The surface that the binder covers on its target, the molecular chaperone Tir from Spirochaetota, is a set of beta strands and their connecting loops, where nonpolar side chains lie beside charged and polar ones. The binder is a 66-residue helical miniprotein that starts with its first helix laid across these strands.

Target sequence: MERTTKVEEYLIDLGISYQELTNGAWLVEDEDKGMPKMVVSQVDPIVMIRADVMKAPLERREELFATLLRLNGSDFLHGAYAMDGENIIALDTLVYHTLDKDEFRASLEAMAFALSQHYPMLSTFISDKED

Starting binder: MLARLKRFVLYLSRSLLQGPDAEFSDEEVEFPEEFLEYVREHPEEFPEQLIENLEEFLRIERAKRR

In silico complex, binder last:
């Protein structure tokens, strides 16, 4: 009857700005909390948090991918950078049944923090030839 | 099973986040069709509304590719 999924309850309780995209999917974007565009998708039994980082470039791919792998190992407790098609994304997959508010918050905050810390360096790999 | 579900959610999340600009290879588009068939064989494992949303989403995607 009511929307009653605990994922949306967590977003409300945490005061995070979001909008529903469809049943079971929310767009999170909250400048005041340092949260870039992230999509939270619930398809039981999983909850996925995804952010797009950049399109995979045509050049310096080996250097970039090695960098992403090192960051995965050193800078993420949960989640990772990944490729989805030709998109470089940040991704975390959670189990809905065991998920609580602290774990959900930690996943969002960790992803947001990682992106804010890493993007200046990662953006140097974006091919931009407009002078 | 969980890996296939994760692949579907990745497909969905790309489509939702990138909107009309989302790009999919032919192979990537075929996977949601295969997953929908799996879901139809196991309807109690998934929320009923998600099944309907997936079917509608795939109808739209098929129309674009014709």
């Amino acid at each position: 009857m009511e929307r009653t999924t605990k994922v949306e309850e967590y977003l409300i309780d945490l005061g995070i700005s979001y909008q529903e995209l469809t049943n079971g999917a929310w767009l999170v974007e909250d400048e005041d909390k340092g949260m870039p565009k992230m999509v939270v998708s619930q398809v039981d039994p999983i909850v996925m948090i995804r952010a797009d980082v950049m399109k995979a470039p045509l050049e310096r791919r080996e250097e970039l991918f090695a960098t992403l792998l090192r960051l995965n190992g050193s800078d993420f407790l949960h989640g990772a950078y990944a490729m989805d098609g030709e998109n470089i994304i940040a991704l975390d997959t959670l189990v809905y049944h065991t998920l609580d508010k602290d774990e959900f918050r930690a996943s969002l905050e960790a992803m947001a923090f990682a992106l804010s810390q890493h993007y200046p360096m990662l953006s140097t790999f974006i091919s931009d030839k407009e002078d | 099973m969980l890996a296939r579900l994760k692949r579907f959610v990745l497909y969905l999340s790309r489509s939702l986040l990138q909107g009309p600009d989302a790009e999919f290879s032919d192979e990537e588009v075929e996977f949601p069709e295969e997953f929908l068939e799996y879901v139809r064989e196991h309807p109690e494992e998934f929320p009923e509304q998600l099944i309907e949303n997936l079917e509608e989403f795939l109808r739209i995607e098929r129309a674009k590719r014709r």

Nothing here is measured: every structure and outcome is a computed prediction. Each trial mutates the best design so far, called the incumbent, and is judged against it.

## Trial 1: Positions 5 and 9

What happens to binding when the binder carries Leu5 to Met and Val9 to Tyr?

Prediction: It likely stays put, and the starting design remains the incumbent.

In the first helix, Leu5 rests on the target's Pro45 and Ile46, and Val9 on its Val43, Ile46 and Met48. Met5 only grazes the target, while Tyr9 keeps Val43 alone. Elsewhere, binder Lys6 gains a hydrogen bond to target Thr93, binder Leu10 leaves target Met48, and binder Glu23 loses its salt bridge to target Lys55. The new bond may help offset the losses.

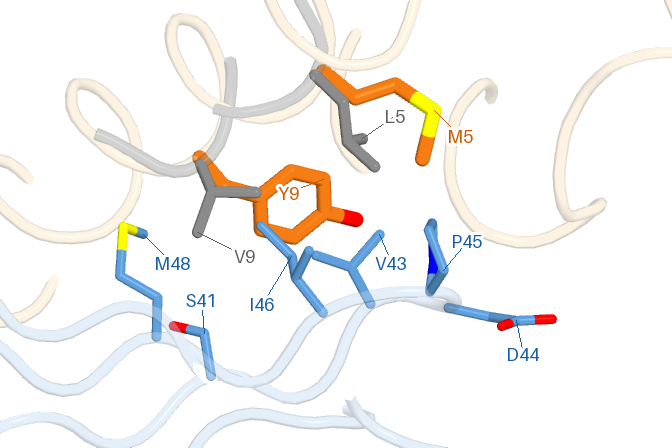
Leu5 to Met and Val9 to Tyr near target Val43, Pro45, Ile46 and Met48, with old side chains gray, new ones orange and target residues blue. Each close-up shows one of several predicted models, with close polar atoms joined by dashes; only those that persist from model to model count as bonds in the text.

## Trial 2: Position 13

Is Ser13 to Tyr an upgrade for the binder?

Prediction: No, it is modelled as a large downgrade and is dropped.

Ser13, in the first helix, hydrogen-bonds to the target's Arg50. With tyrosine there, the binder cannot be placed reliably on the target, so its new contacts are unknown. A plausible inference is that an aromatic ring does not fit where the small serine sits.

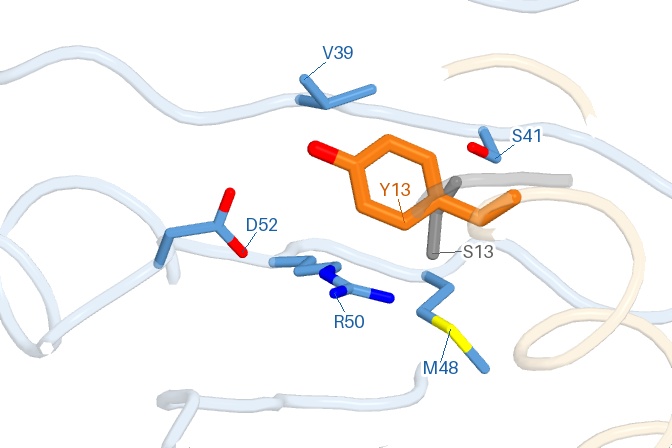
Ser13 to Tyr, with target Val39, Ser41, Met48, Arg50 and Asp52.

## Trial 3: Position 49

Is binding to the target enhanced by the binder mutation Gln49 to Ser?

Prediction: No, computed binding is essentially unaltered, and the incumbent stands.

This position lies in the third helix, where neither glutamine nor serine makes lasting contact with the target. Exchanging polar side chains away from the interface apparently matters little.

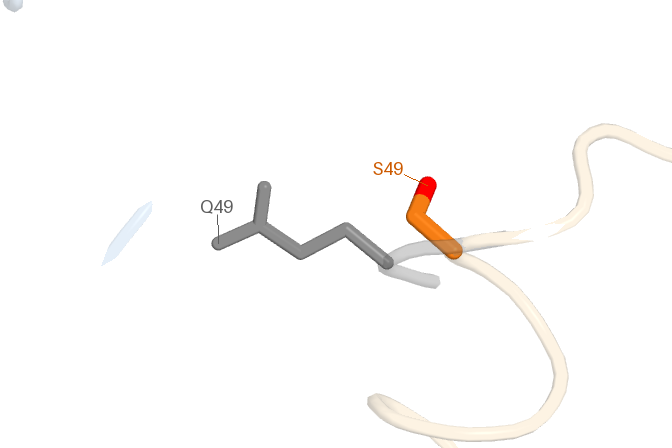
Gln49 to Ser, with the old binder superimposed on the new pose and no target residue near enough to draw.

## Trial 4: Positions 18 and 53

Do Gln18 to Asn and Asn53 to Ser together reduce the binder's affinity for the target?

Prediction: No, modelled affinity seems steady. Neither mutation is kept.

Gln18, in the first helix, hydrogen-bonds to the target's Asp52 and Asn87. Asparagine offers the same amide on a shorter arm and merely brushes Asp52. Binder position 53, in the third helix, has no stable contact before or after. Binder Glu23 loses its salt bridge, but there is new packing of binder Lys6 on target Thr93 and binder Leu16 on target Ala25 and Val39, which may compensate.

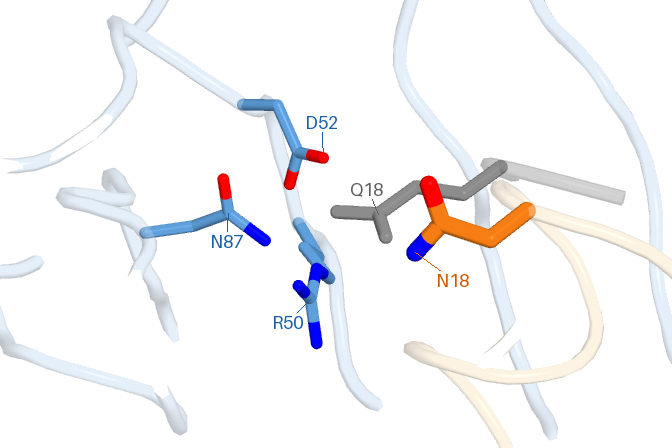
Gln18 to Asn, with target Arg50, Asp52 and Asn87.

## Trial 5: Position 10

Relative to the incumbent, is the Leu10 to Ser variant a tighter or a looser binder?

Prediction: It is expected to be looser, so leucine stays.

From the middle of the first helix, Leu10 lies against the target's Met48 and Leu91 and makes a backbone hydrogen bond to its Arg50. Serine retains only Met48. Binder Ser13 and Leu17 now pack against target Arg50, but Ser13 gives up its hydrogen bond and binder Glu23 its salt bridge. A small polar side chain probably leaves this nonpolar patch poorly covered.

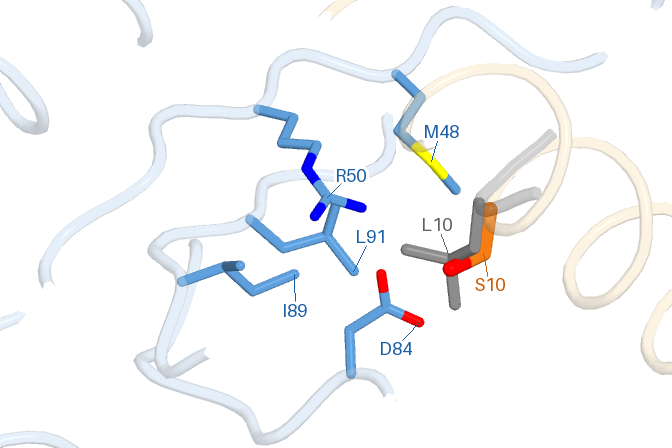
Leu10 to Ser, with target Met48, Arg50, Asp84, Ile89 and Leu91.

## Trial 6: Position 53

What happens to binding in the binder's Asn53 to Phe variant?

Prediction: It likely goes up, and this variant becomes the incumbent.

Asn53 has no persistent partner on the target, whereas Phe53 reaches from the third helix to make light contact with target Asn23 and Val43. Binder Leu17 also gains packing against target Arg50. The ring may extend the nonpolar edge of the interface, although such faint contacts explain the gain only in part.

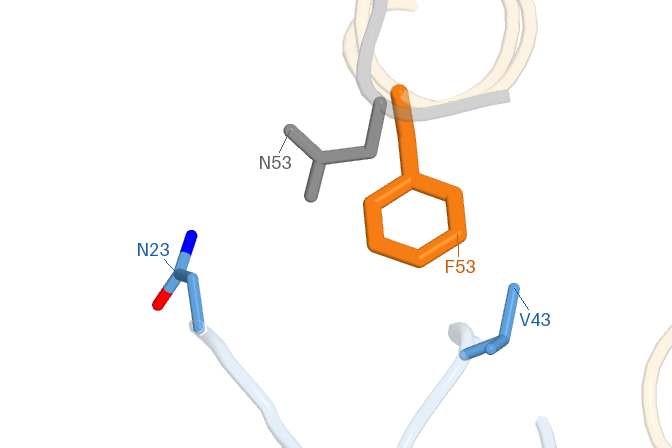
Asn53 to Phe near target Asn23 and Val43, with the old binder superimposed on the new pose.

## Trial 7: Positions 17 and 54

Is Leu17 to Met, combined with Leu54 to Met, an upgrade for the binder?

Prediction: Yes, a computed upgrade. Both mutations join Phe53 in the incumbent.

Leu17, in the first helix, touches the target's Val39, Arg50 and Asp52. Met17 keeps these and adds target Lys37, Met38 and Ala51. Position 54, in the binder's third helix, has no steady contact with either side chain. Binder Leu10 gains target Asp84 but loses its backbone hydrogen bond, and binder Leu5 loses a contact with target Val43. A long, flexible methionine settling along the strands at position 17 is a reasonable explanation, but neither mutation is tested alone, so the credit belongs to the pair.

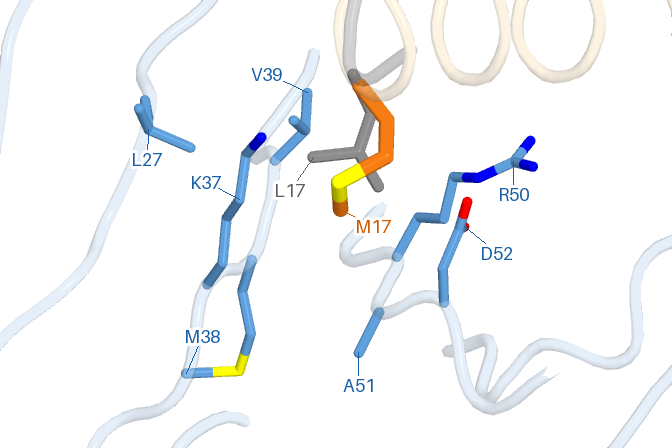
Leu17 to Met, with target Lys37, Met38, Val39, Arg50, Ala51 and Asp52.

## Trial 8: Position 14

Does Arg14 to Lys reduce the binder's affinity for the target?

Prediction: Yes, modelled affinity seems to decrease, and arginine is retained.

Arg14, in the first helix, packs against target Arg50 despite their like charges, and both touches and forms a salt bridge with target Asp84. Lysine keeps the Arg50 packing but no longer engages Asp84. Positive charge alone appears insufficient; the bridge may need arginine's longer reach and broad guanidinium group.

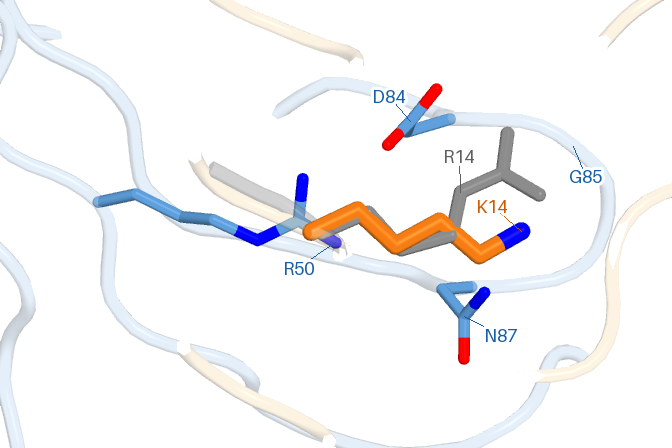
Arg14 to Lys, with target Arg50, Asp84, Gly85 and Asn87.

## Trial 9: Position 10

Compared with the incumbent, does the Leu10 to Asn variant bind more tightly or more loosely?

Prediction: It is expected to bind more loosely and is set aside.

Binder Leu10 now contacts the target's Met48, Asp84 and Leu91, of which asparagine holds only Met48. Serine also loses Leu91, which suggests that this position needs a nonpolar side chain long enough to span the patch.

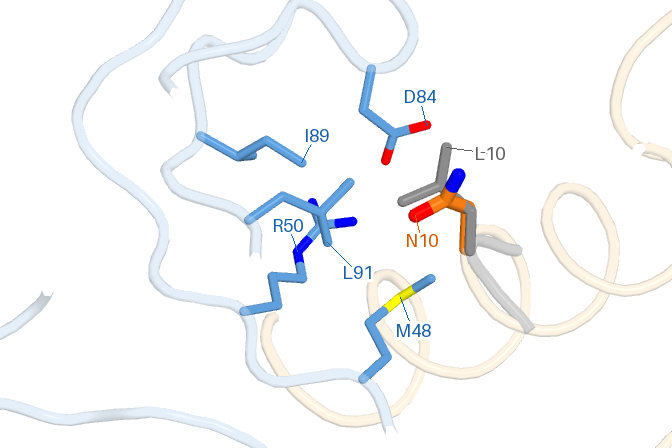
Leu10 to Asn, with target Met48, Arg50, Asp84, Ile89 and Leu91.

## Trial 10: Position 18

Relative to the incumbent, is the Gln18 to Tyr variant a tighter or a looser binder?

Prediction: Looser, as modelled, so glutamine remains.

Tyrosine preserves the hydrogen bonds to target Asp52 and Asn87 and adds packing against both, while binder Leu5 gains target Pro45. However, binder Ser13 stops packing against target Arg50, and binder Met17 loses target Met38 and Arg50. The ring may secure its own contacts at its neighbours' expense, a reason to look beyond the mutated residue.

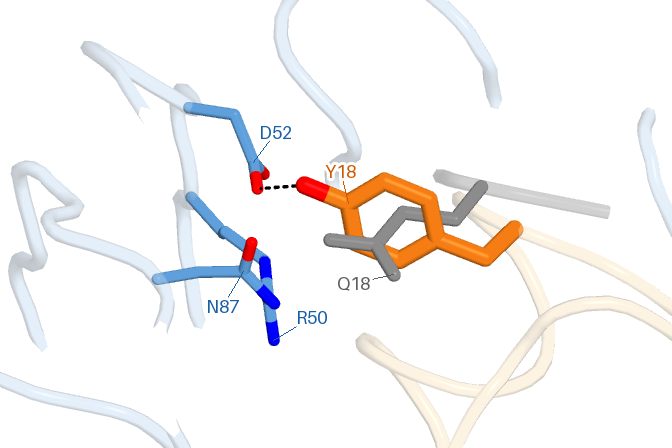
Gln18 to Tyr, with target Arg50, Asp52 and Asn87.

## Trial 11: Position 2

What happens to binding in the binder's Leu2 to Arg variant?

Prediction: It likely stays where it is, and the incumbent is unchanged.

Leu2 sits at the start of the first helix, against target Pro45. Arginine makes the same contact, perhaps because the nonpolar stem of its side chain can stand in for leucine.

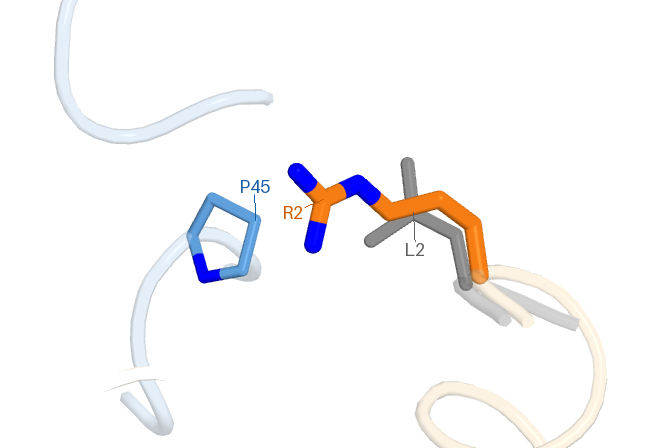
Leu2 to Arg, beside target Pro45.

## Trial 12: Position 13

Is Ser13 to Trp an upgrade for the binder?

Prediction: No, a severe downgrade is predicted, and serine stays.

In the incumbent, Ser13 both hydrogen-bonds to target Arg50 and nestles against it. The tryptophan variant yields no trustworthy bound arrangement. Together with the tyrosine result, this suggests that the helix passes too close to the strands here to admit a large ring.

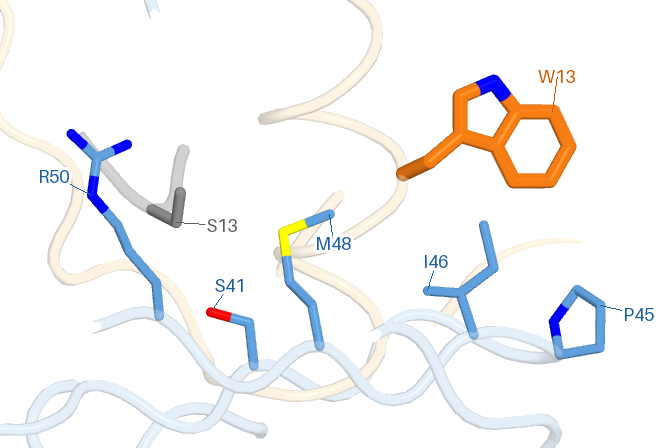
Ser13 to Trp, with the variant superimposed on the earlier design's pose, near target Ser41, Ile46, Met48 and Arg50.

## Trial 13: Position 2

Is binding to the target enhanced by the binder mutation Leu2 to Trp?

Prediction: No, it is expected to be essentially unaltered, and leucine is kept.

Tryptophan leans on target Pro45, just as leucine and arginine do. With aliphatic, charged and aromatic side chains faring alike, this looks like a tolerant position on the rim of the interface.

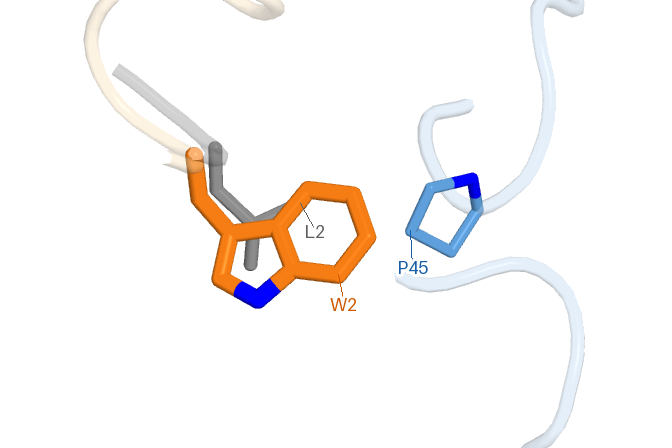
Leu2 to Trp, beside target Pro45.

## Trial 14: Positions 5 and 9

Do Leu5 to Met and Val9 to Tyr, made on the present incumbent, reduce its affinity for the target?

Prediction: Yes, computed affinity seems to decrease sharply. The pair is discarded.

Binder position 5 trades packing on target Ile46 for glancing contact with target Asp44 and Pro45. Tyr9 keeps valine's contacts with target Val43 and Met48, adds Ile46 and hydrogen-bonds to the Val43 backbone. Binder Leu10 regains its backbone hydrogen bond but loses target Asp84, and binder Met17 loses target Arg50.

The same pair is neutral in trial 1, so its effect depends on the rest of the design. It may disturb packing acquired since then, though the contacts do not account for so large a drop.

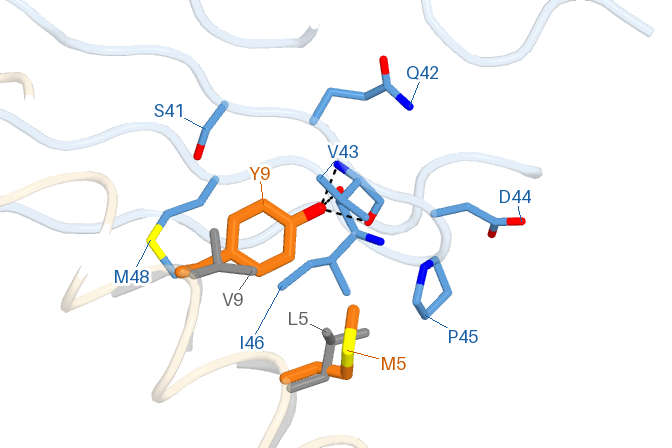
Leu5 to Met and Val9 to Tyr, with target Val43, Asp44, Pro45, Ile46 and Met48.

## Trial 15: Position 5

Is the Leu5 to Phe variant a tighter or a looser binder than the incumbent?

Prediction: It is modelled as looser and is not carried forward.

Leu5 packs only against target Ile46, while phenylalanine also covers target Val43, Asp44 and Pro45. Binder Leu2, meanwhile, loses its hold on Pro45. The ring may crowd this end of the helix, so that touching more of the target brings no benefit.

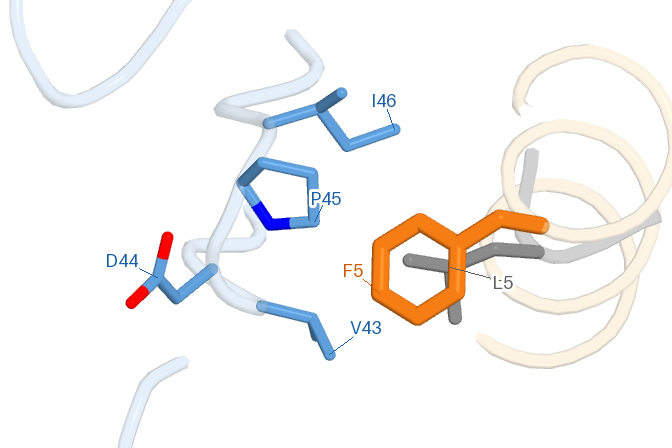
Leu5 to Phe, with target Val43, Asp44, Pro45 and Ile46.

## Trial 16: Position 16

What happens to binding in the binder's Leu16 to Trp variant?

Prediction: It likely rises, and Trp16 enters the incumbent.

Leu16, in the first helix, lies on the target's Leu21, Thr22 and Val39. Tryptophan holds all of these and extends to target Ala25 and Ser41, with no contact lost elsewhere. Those small target side chains probably leave room for the broad indole ring.

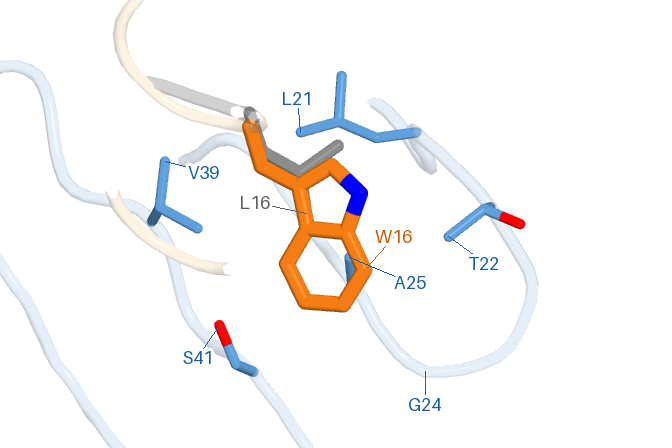
Leu16 to Trp, with target Leu21, Thr22, Ala25, Val39 and Ser41.

## Trial 17: Position 9

Is Val9 to Phe an upgrade for the binder?

Prediction: No, it is computed to be a major downgrade, and valine stays.

Val9 fits among target Val43, Ile46 and Met48, whereas phenylalanine touches only Val43. Farther along the helix, binder Trp16 loses target Ser41, and binder Met17 loses target Met38 and Arg50. Extra bulk here may lever the helix away from its other contacts, as it may in trial 14, although the starting design tolerates Tyr9 alongside Met5.

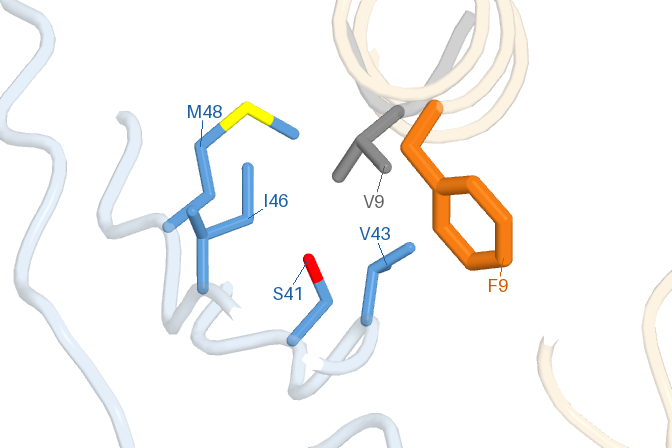
Val9 to Phe, with target Ser41, Val43, Ile46 and Met48.

## Trial 18: Position 18

Is binding to the target enhanced by the binder mutation Gln18 to Lys?

Prediction: No, predicted binding is greatly diminished, and the incumbent stands.

Gln18 hydrogen-bonds to target Asp52 and Asn87, but the lysine variant has no dependable placement to compare. Unlike an amide, lysine's charged tip cannot accept a hydrogen bond, and it may be repelled by target Lys37 and Arg50. Both explanations are conjecture.

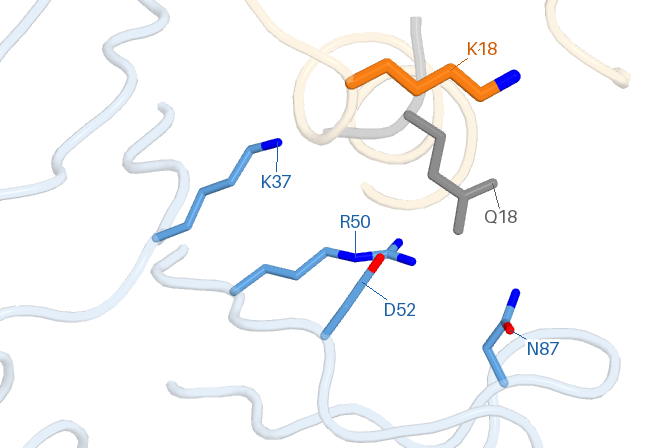
Gln18 to Lys, with target Lys37, Arg50, Asp52 and Asn87.

## The resulting design

The best design is the variant from trial 16, which carries Leu16 to Trp, Leu17 to Met, Asn53 to Phe and Leu54 to Met. It is predicted to bind far better than the starting design, and its interface is modelled with confidence.

Final binder: MLARLKRFVLYLSRSWMQGPDAEFSDEEVEFPEEFLEYVREHPEEFPEQLIEFMEEFLRIERAKRR

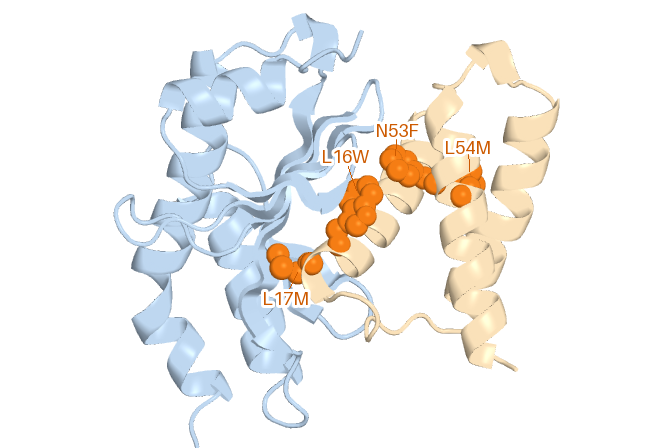
The whole final complex, with the target pale blue, the binder pale orange and side chains that differ from the start as orange spheres.

## What this target wants from a binder

The predictions favor an interface carried by the binder's first helix, with side chains sized to each site. Leu5, Val9 and Leu10 supply moderate nonpolar bulk over target Val43, Ile46, Met48 and Leu91. A large ring suits binder position 16, over target Leu21, Ala25 and Val39, and another suits position 53, in the third helix, where it ends up packed against target Val43. Flexible Met17 spreads across the strands, though its benefit is seen only together with binder Met54.

Around target Arg50, the favored binder residues are polar: a small Ser13 to hydrogen-bond with it, Arg14 to bridge to target Asp84, and Gln18 to reach target Asp52 and Asn87. Binder positions 2 and 49 appear indifferent to the substitutions tried.

In the binder, the predictions argue against large rings at position 13, phenylalanine at 5, aromatic residues at 9 in the improved designs, short polar residues at 10, lysine at 14, and lysine or tyrosine at 18. They favor added bulk where it extends the interface while leaving the neighbouring contacts in place.